# Side-chain swaps in a minibinder against a DUF4174 protein

The target was a DUF4174 domain-containing protein from Rhodobacterales.

Target sequence: MRRVFGILTFLALPMLGGTSLAAQEATEAEAAPAAATEPGAAAAPALPIVDSADVTLDDFLWVKRPIVVFADAAADPRFVEQMRFLESDIEELLLRDVVVMTDTDRKSGSALRKKLRPRGFMLALIDKDGEVKLRKPAPWTVREITRSIDKWPTRQQEIREQLGKE

Starting binder sequence: GKEEHIERVEKLLERKGKKFPKIYREFRKILDRIAELESEEKLFRALEAFSRAFRESLRQYEEDEGDLEYALEQIEKVERILEEE

Backbone model:
């Protein structure tokens, strides 16, 4: 049966390498519009995000819980995804006194990079007492983050104190 | 443990406070009292109160008021915790 040779017309699909055109547009979604809360909305809480170059961990010692998001560039898909996750439930982060620090410049030589020594993307969770509790090479949801924080002794004491005030 | 908690706050005091000797001295005194606490619950509360008081005192001093009285008022908030029993 020589009818199979009629299938040889199956040959040139590589020109849809232009599918990467959509990827170019997707990569232009640089830093997720994380800072772009709708300005017309009623006093909705905003995620406190600071650039790691502007702060040190000492600035937040016993006041806030730093969540540090490292990437080699702001366009890193894991950075974009992590920021999207953090924005999805800001109130739960604020309830736990979270501050978000971003560092998307590998060459910055920031104090945080020297201390934590990330390789590419890294998520770091740091307690109020300054202890680095966790380092992850992949994005975490707010639920995963808050589950981890809620096990920490400092957070357990805050919960007990809130109940004791009742 | 507890030594590490005190050490981190002590480093904060050294790094940010030594530029302001009068503020540094008062906060050093209260930190020494915090270091004597045996209760972890009280220790965490006192360290949180310390950090807040210290930052407020530095912020006000950087606005060039130079008055130690404000720092002493902030320290009273820490002392209230130490005096609970």
């Amino acid at each position: 049966m020589r009818r199979v040779f009629g299938i040889l017309t199956f040959l040139a699909l590589p020109m849809l390498g232009g599918t990467s055109l959509a990827a170019q547009e997707a990569t232009e979604a640089e830093a997720a519009p994380a800072a772009a809360t709708e300005p017309g909305a009623a006093a909705a809480p905003a995620l406190p995000i600071v650039d790691s170059a502007d702060v040190t961990l000492d600035d937040f010692l016993w006041v806030k819980r730093p969540i540090v998001v490292f990437a080699d560039a702001a366009a890193d898909p894991r950075f974009v995804e992590q920021m999207r996750f953090l924005e999805s439930d800001i109130e739960e982060l604020l309830l736990r006194d979270v501050v978000v620090m971003t560092d998307t410049d590998r060459k910055s030589g920031s104090a945080l990079r020297k201390k934590l020594r990330p390789r590419g993307f890294m998520l770091a969770l740091i307690d109020k007492d300054g202890e680095v509790k966790l380092r992850k090479p992949a994005p975490w949801t707010v639920r995963e983050i808050t589950r981890s924080i809620d096990k920490w002794p400092t957070r357990q004491q805050e919960i007990r104190e809130q109940l004791g005030k009742e | 443990g507890k030594e590490e908690h005190i050490e981190r706050v002590e480093k904060l005091l050294e790094r940010k406070g030594k530029k302001f000797p009068k503020i540094y001295r008062e906060f050093r005194k209260i930190l020494d009292r915090i270091a004597e606490l045996e209760s972890e619950e009280k220790l965490f509360r006192a360290l949180e109160a310390f950090s807040r008081a210290f930052r407020e005192s530095l912020r006000q001093y950087e606005e060039d008021e130079g008055d130690l009285e404000y720092a002493l008022e902030q320290i009273e908030k820490v002392e209230r915790i130490l005096e609970e029993e």

All structures and effects on binding were computed, so they are plausible guesses rather than measurements.

## Trial 1: L to Q at position 12, R to E at 15, R to Q at 55

Given these swaps, predicted binding dropped sharply, and the variant could not be placed reliably. In the starting binder, L12 had rested against target D58 and L61, R15 had formed a salt bridge with D58, and R55 had hydrogen-bonded to the nearby target backbone. Replacing both arginines probably removed attraction to this acidic patch, with glutamate adding repulsion. The starting design remained the parent sequence, the best so far and the basis for the next trial.

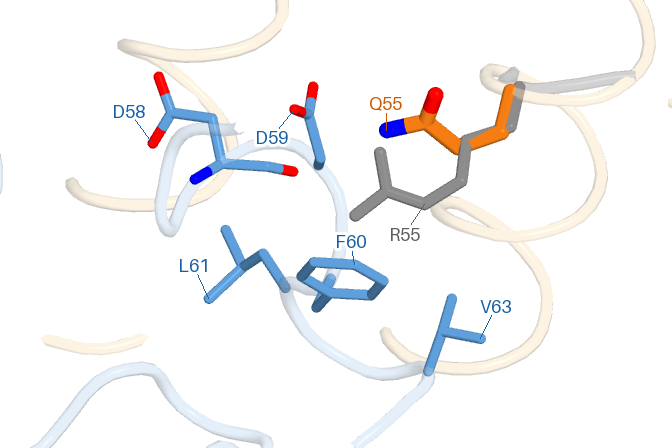
R to Q at position 55, overlaid on the parent's pose, with the old side chain gray, the new one orange and target D58, D59, F60, L61 and V63 blue. Only one of the repeated predictions is pictured each time, with dashes for its possible hydrogen bonds; some don't hold up in repeat predictions, and the text doesn't count them.

## Trial 2: F to R at position 44, E to K at 48

Compared with the parent sequence, this pair produced far looser predicted binding and no trustworthy pose. Binder F44 had lain against target W62, P153 and T154, while binder E48 had touched W62 and paired with target K128. Either a charge in the largely nonpolar patch or a lysine facing another lysine could have caused the loss.

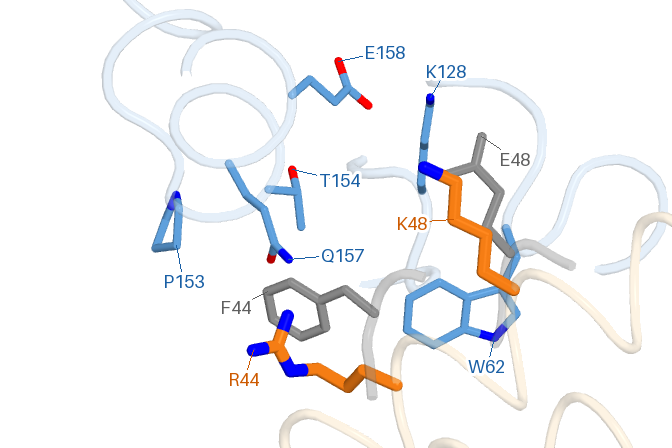
F to R at position 44 and E to K at 48, with target W62, K128, P153 and T154.

## Trial 3: E to M at position 48, Q to R at 60

Predicted affinity improved, and both swaps were carried forward. Binder M48 gave up the salt bridge to target K128 but stayed against target W62, which binder H5 now also reached. A flexible, nonpolar methionine may have suited the tryptophan ring better than a carboxylate did. Binder position 60 made no lasting contact before or after, though its contribution could not be excluded.

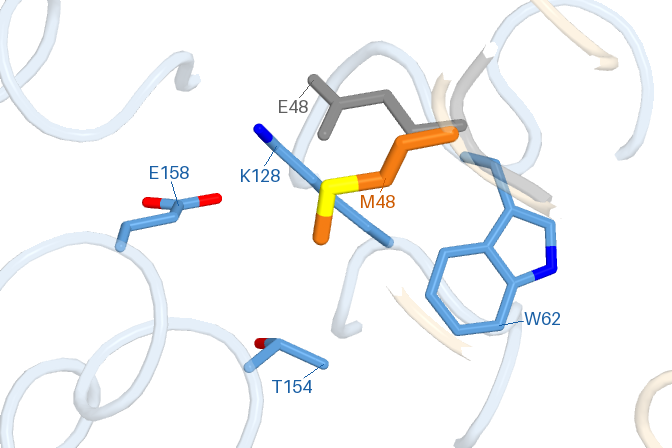
E to M at position 48, with target W62, K128, T154 and E158.

## Trial 4: E to Y at position 4, R to K at 8, L to Y at 12

The variant was predicted to bind much more weakly than the parent sequence, and its placement was uncertain. Binder E4 had sat near the like charge of target E131. Binder R8 had made a salt bridge with E131 and hydrogen-bonded to the backbone of target D129, while binder L12 had touched target D58. Any relief from repulsion was perhaps outweighed by bulky tyrosines or the loss of arginine's broad, flat end.

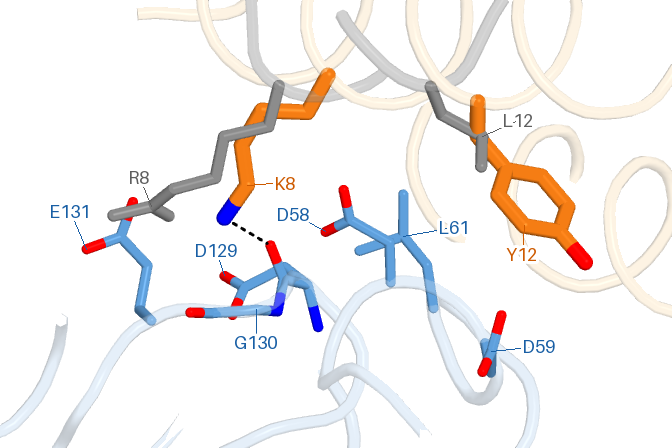
R to K at position 8 and L to Y at 12, with target D58, L61, D129 and E131.

## Trial 5: R to K at position 8, V to S at 9, E to Q at 41, L to F at 47

With these swaps, modelled binding went down. Binder K8 kept arginine's polar links but no longer packed against target G130 and E131, and binder Q41 lost a backbone hydrogen bond to target Q157. Binder S9 traded contact with target L61 for a hydrogen bond to W62, which binder F47 still touched. The lost contacts may have outweighed the gains, though no single swap could be blamed.

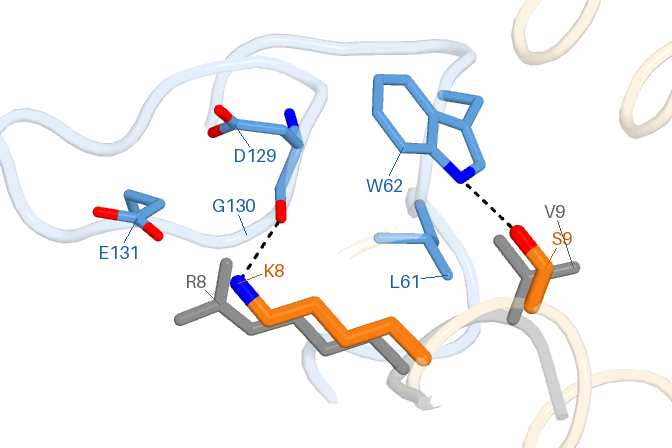
R to K at position 8 and V to S at 9, with target L61, W62, D129, G130 and E131.

## Trial 6: R to D at position 15, E to H at 40, M to W at 48, R to N at 55

Predicted binding fell steeply with this set, leaving no dependable pose. Aspartate at binder position 15 probably turned attraction to target D58 into repulsion, and tryptophan may have crowded the space binder M48 had occupied beside target W62. Binder R55 had leaned on target V63, whereas binder E40 had only grazed target Q157.

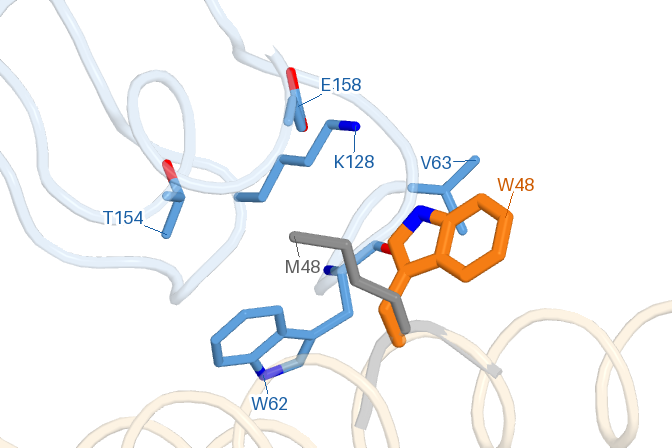
M to W at position 48, overlaid on the parent's pose, with target W62, V63 and K128.

## Trial 7: E to A at position 41, M to E at 48, S to V at 51

These swaps produced looser predicted binding than the parent sequence had. Binder E48 recovered its salt bridge with target K128, but binder A41 and V51 lost hydrogen bonds to target Q157 and the L61 backbone, respectively. Branched valine may also have fitted poorly beside target W62.

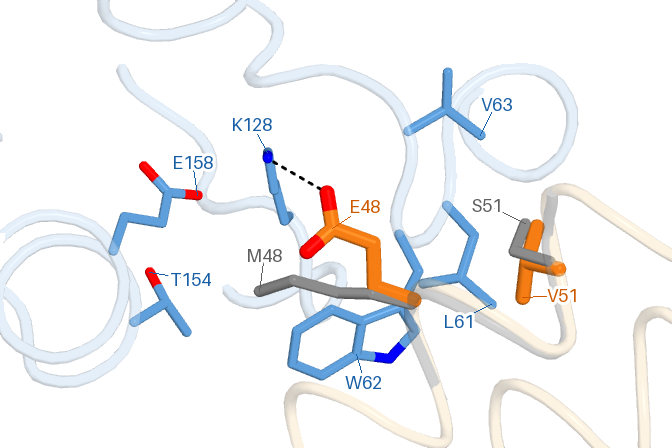
M to E at position 48 and S to V at 51, with target L61, W62, V63 and K128.

## Trial 8: F to R at position 44, M to E at 48

Computed affinity was greatly diminished, and no clear pose emerged. Both replaced binder residues had offered nonpolar surface to target W62. Arginine at position 44 had now accompanied a large loss with either charge at position 48, suggesting that the target's W62, P153 and T154 patch tolerated it poorly.

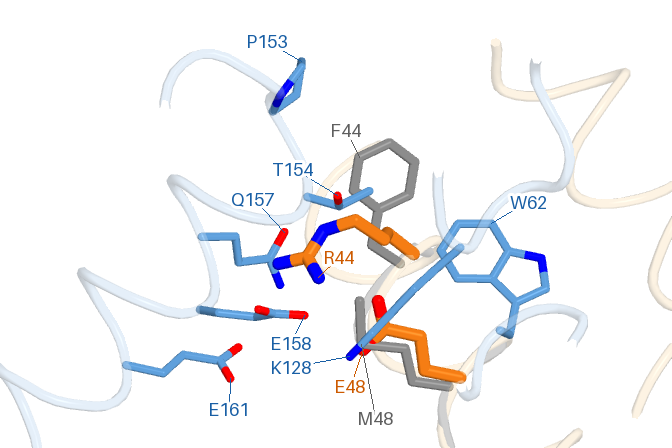
F to R at position 44 and M to E at 48, overlaid on the parent's pose, with target W62, K128 and P153.

## Trial 9: F to I at position 44, S to I at 51

This variant was expected to bind far more weakly, and its position on the target was unresolved. Isoleucine kept binder position 44 nonpolar but lacked the flat ring that had met target W62 and P153. At binder position 51, it replaced a small hydrogen-bonding side chain close to the backbone of target L61. Shape, at either site, probably mattered more than hydrophobicity alone.

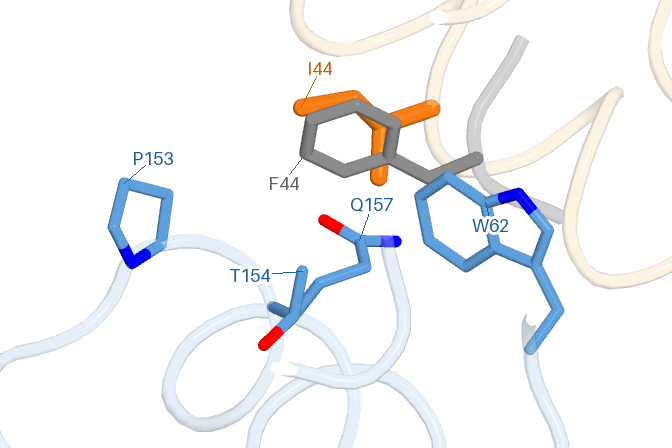
F to I at position 44, with target W62, P153, T154 and Q157.

## Trial 10: R to M at position 45, L to V at 47

With this pair, predicted binding went down a long way, and the modelled complex was unreliable. Methionine could not reproduce the salt bridge from binder R45 to target E161. The shorter valine may also have fallen short of target W62, which binder L47 had touched.

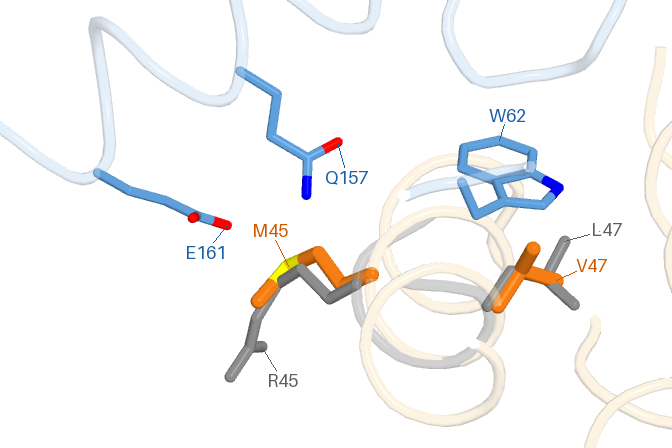
R to M at position 45 and L to V at 47, overlaid on the parent's pose, with target W62, Q157 and E161.

## Trial 11: L to I at position 12, L to F at 47, R to G at 55

Given these swaps, computed binding dropped heavily, with no convincing pose. Binder L12, L47 and R55 had rested on target D58, W62 and V63, respectively. Replacing the leucines may have disturbed that fit, while glycine removed a long, positive side chain and perhaps loosened the binder's third helix.

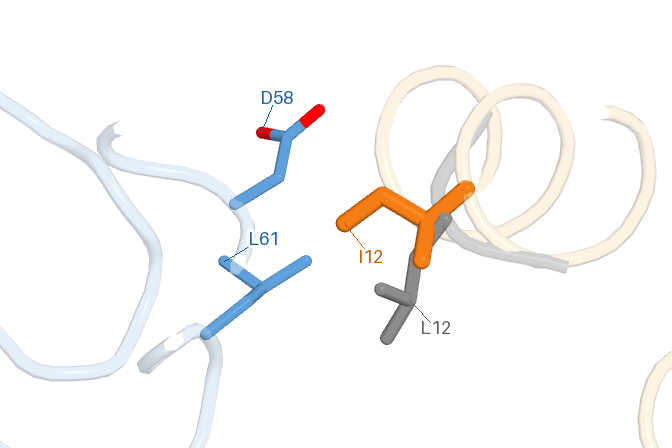
L to I at position 12, overlaid on the parent's pose, with target D58 and L61.

## Trial 12: E to K at position 4, R to K at 45

The two lysines produced tighter predicted binding and joined the parent sequence. Binder K4 formed a salt bridge with target E131, where two negative charges had previously faced each other. Binder K45 lost arginine's salt bridge to target E161 and only brushed that residue and Q157. The charge reversal was therefore the likelier source of the gain, although it was not tested alone.

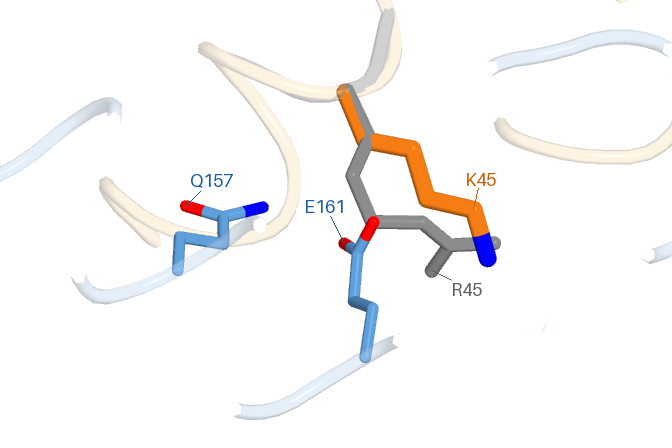
R to K at position 45, with the old binder overlaid on the new pose beside target Q157 and E161.

## Trial 13: R to K at position 8, K to R at 45, E to D at 56 and 83

Predicted affinity diminished relative to the parent sequence. Binder R45 regained its salt bridge with target E161, and binder positions 56 and 83 made no persistent contact. Binder K8 kept the salt bridge to target E131 and added a hydrogen bond to the G130 backbone, yet again lost packing against both. This hinted that arginine's shape mattered alongside its charge.

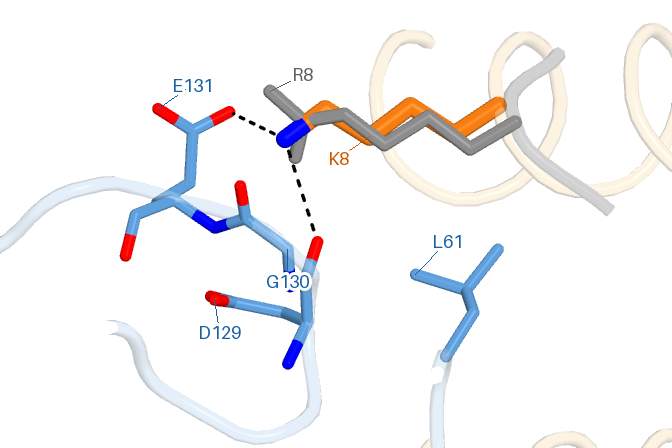
R to K at position 8, with target L61, D129, G130 and E131.

## Trial 14: M to E at position 48, R to Q at 60

This variant, which undid trial 3, was predicted to bind more weakly than the parent sequence. Binder E48 paired with target K128 but also approached the like charge of target E158, and neither it nor binder H5 still packed against target W62. The salt bridge apparently did not repay those costs, so the binder kept M48 and R60.

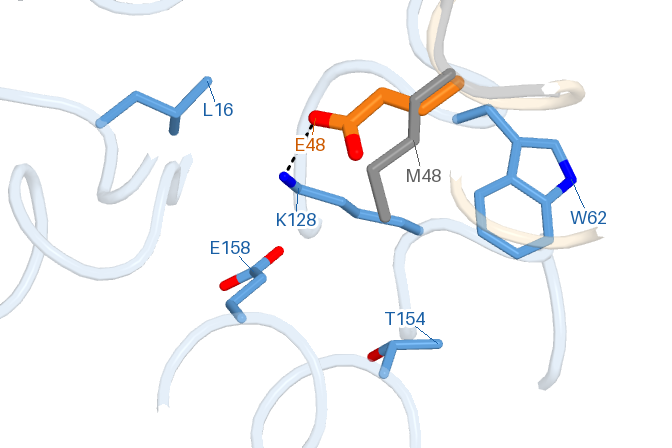
M to E at position 48, with target W62, K128, T154 and E158.

## Trial 15: V to T at position 9, F to Y at 44, S to G at 51

With these swaps, predicted binding went up, and all three were kept. Binder T9 hydrogen-bonded to target W62, which valine had scarcely reached, and binder Y44 preserved the aromatic packing against target W62, P153 and T154. Binder G51 lost serine's hydrogen bond to the target backbone; together with the valine and isoleucine results, this suggested that small size mattered more there. Binder E41 also shifted from target Q157 to a salt bridge with R160. Credit could not be divided among the swaps.

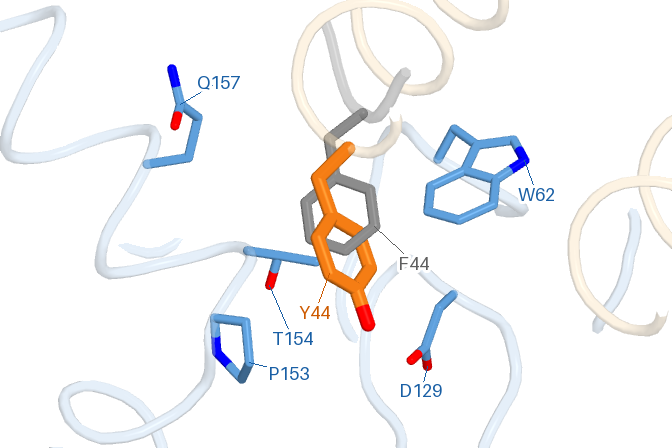
F to Y at position 44, with target W62, D129, P153, T154 and Q157.

## Trial 16: K to R at position 4, T to Y at 9

Modelled binding fell sharply with this pair, and the binder found no settled placement. Arginine retained the charge that binder K4 had presented to target E131. Suspicion thus fell mainly on tyrosine, probably too large for the spot where binder T9 had hydrogen-bonded to target W62.

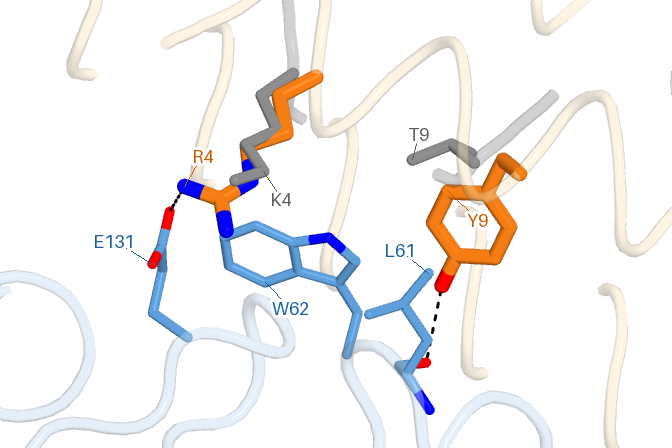
T to Y at position 9 and K to R at 4, with target L61, W62 and E131.

## Trial 17: F to K at position 20, I to L at 23, R to K at 28, E to D at 41

Compared with the parent sequence, these swaps produced tighter predicted binding and were carried forward. The shorter binder D41 kept the salt bridge to target R160 without packing against it, and the other swapped positions had no stable target contacts. Elsewhere, binder L12, Y44 and K45 gained contacts with target D58, Q157 and E161, respectively, while binder R55 lost hydrogen bonds to the target backbone. These mixed changes did not clearly explain the gain.

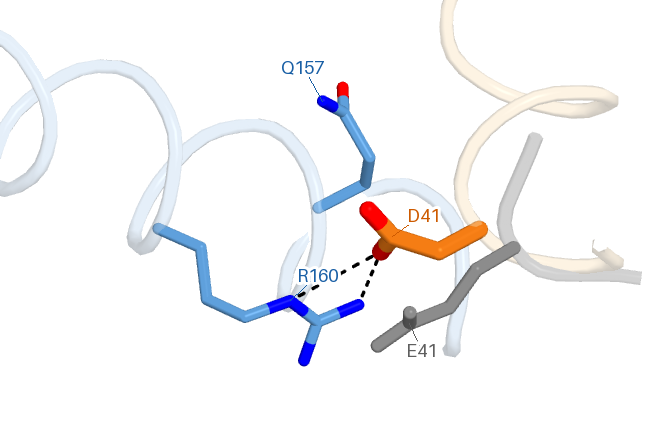
E to D at position 41, with target Q157 and R160.

## The final design

The best design combined the swaps of trials 3, 12, 15 and 17, and was predicted to bind far better than the start.

Final binder sequence: GKEKHIERTEKLLERKGKKKPKLYREFKKILDRIAELESEDKLYKALMAFGRAFRESLRRYEEDEGDLEYALEQIEKVERILEEE

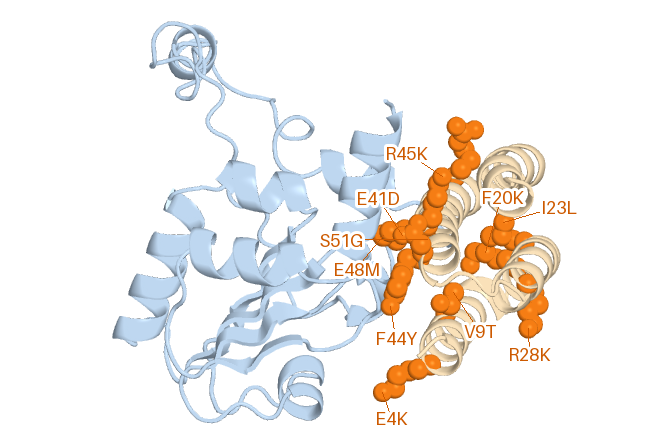
The final complex, with the target pale blue, the binder pale orange and side chains that differ from the start as orange spheres.

## What the predictions favored

The predictions favored a binder that surrounded target W62 with an aromatic ring at position 44, leucine at 47, histidine at 5 and a small hydrogen-bonding threonine at 9, leaving position 51 tiny. At binder position 48 they favored methionine, which finally lay against target K128, T154, Q157 and E158.

Around that center, they favored complementary charges: binder K4 and R8 for target E131, binder R15 and K16 for target D58 and D59, binder K45 for target E161, and binder D41 for target R160. Binder L12 and R55 added packing against target L61 and V63.

The binder changes to avoid, all inferred from combined swaps, were acids at 15, lysine at 8, large or branched side chains at 51, tyrosine at 9, nonaromatic residues at 44, charge or tryptophan at 48, and replacement of L12, L47 or R55.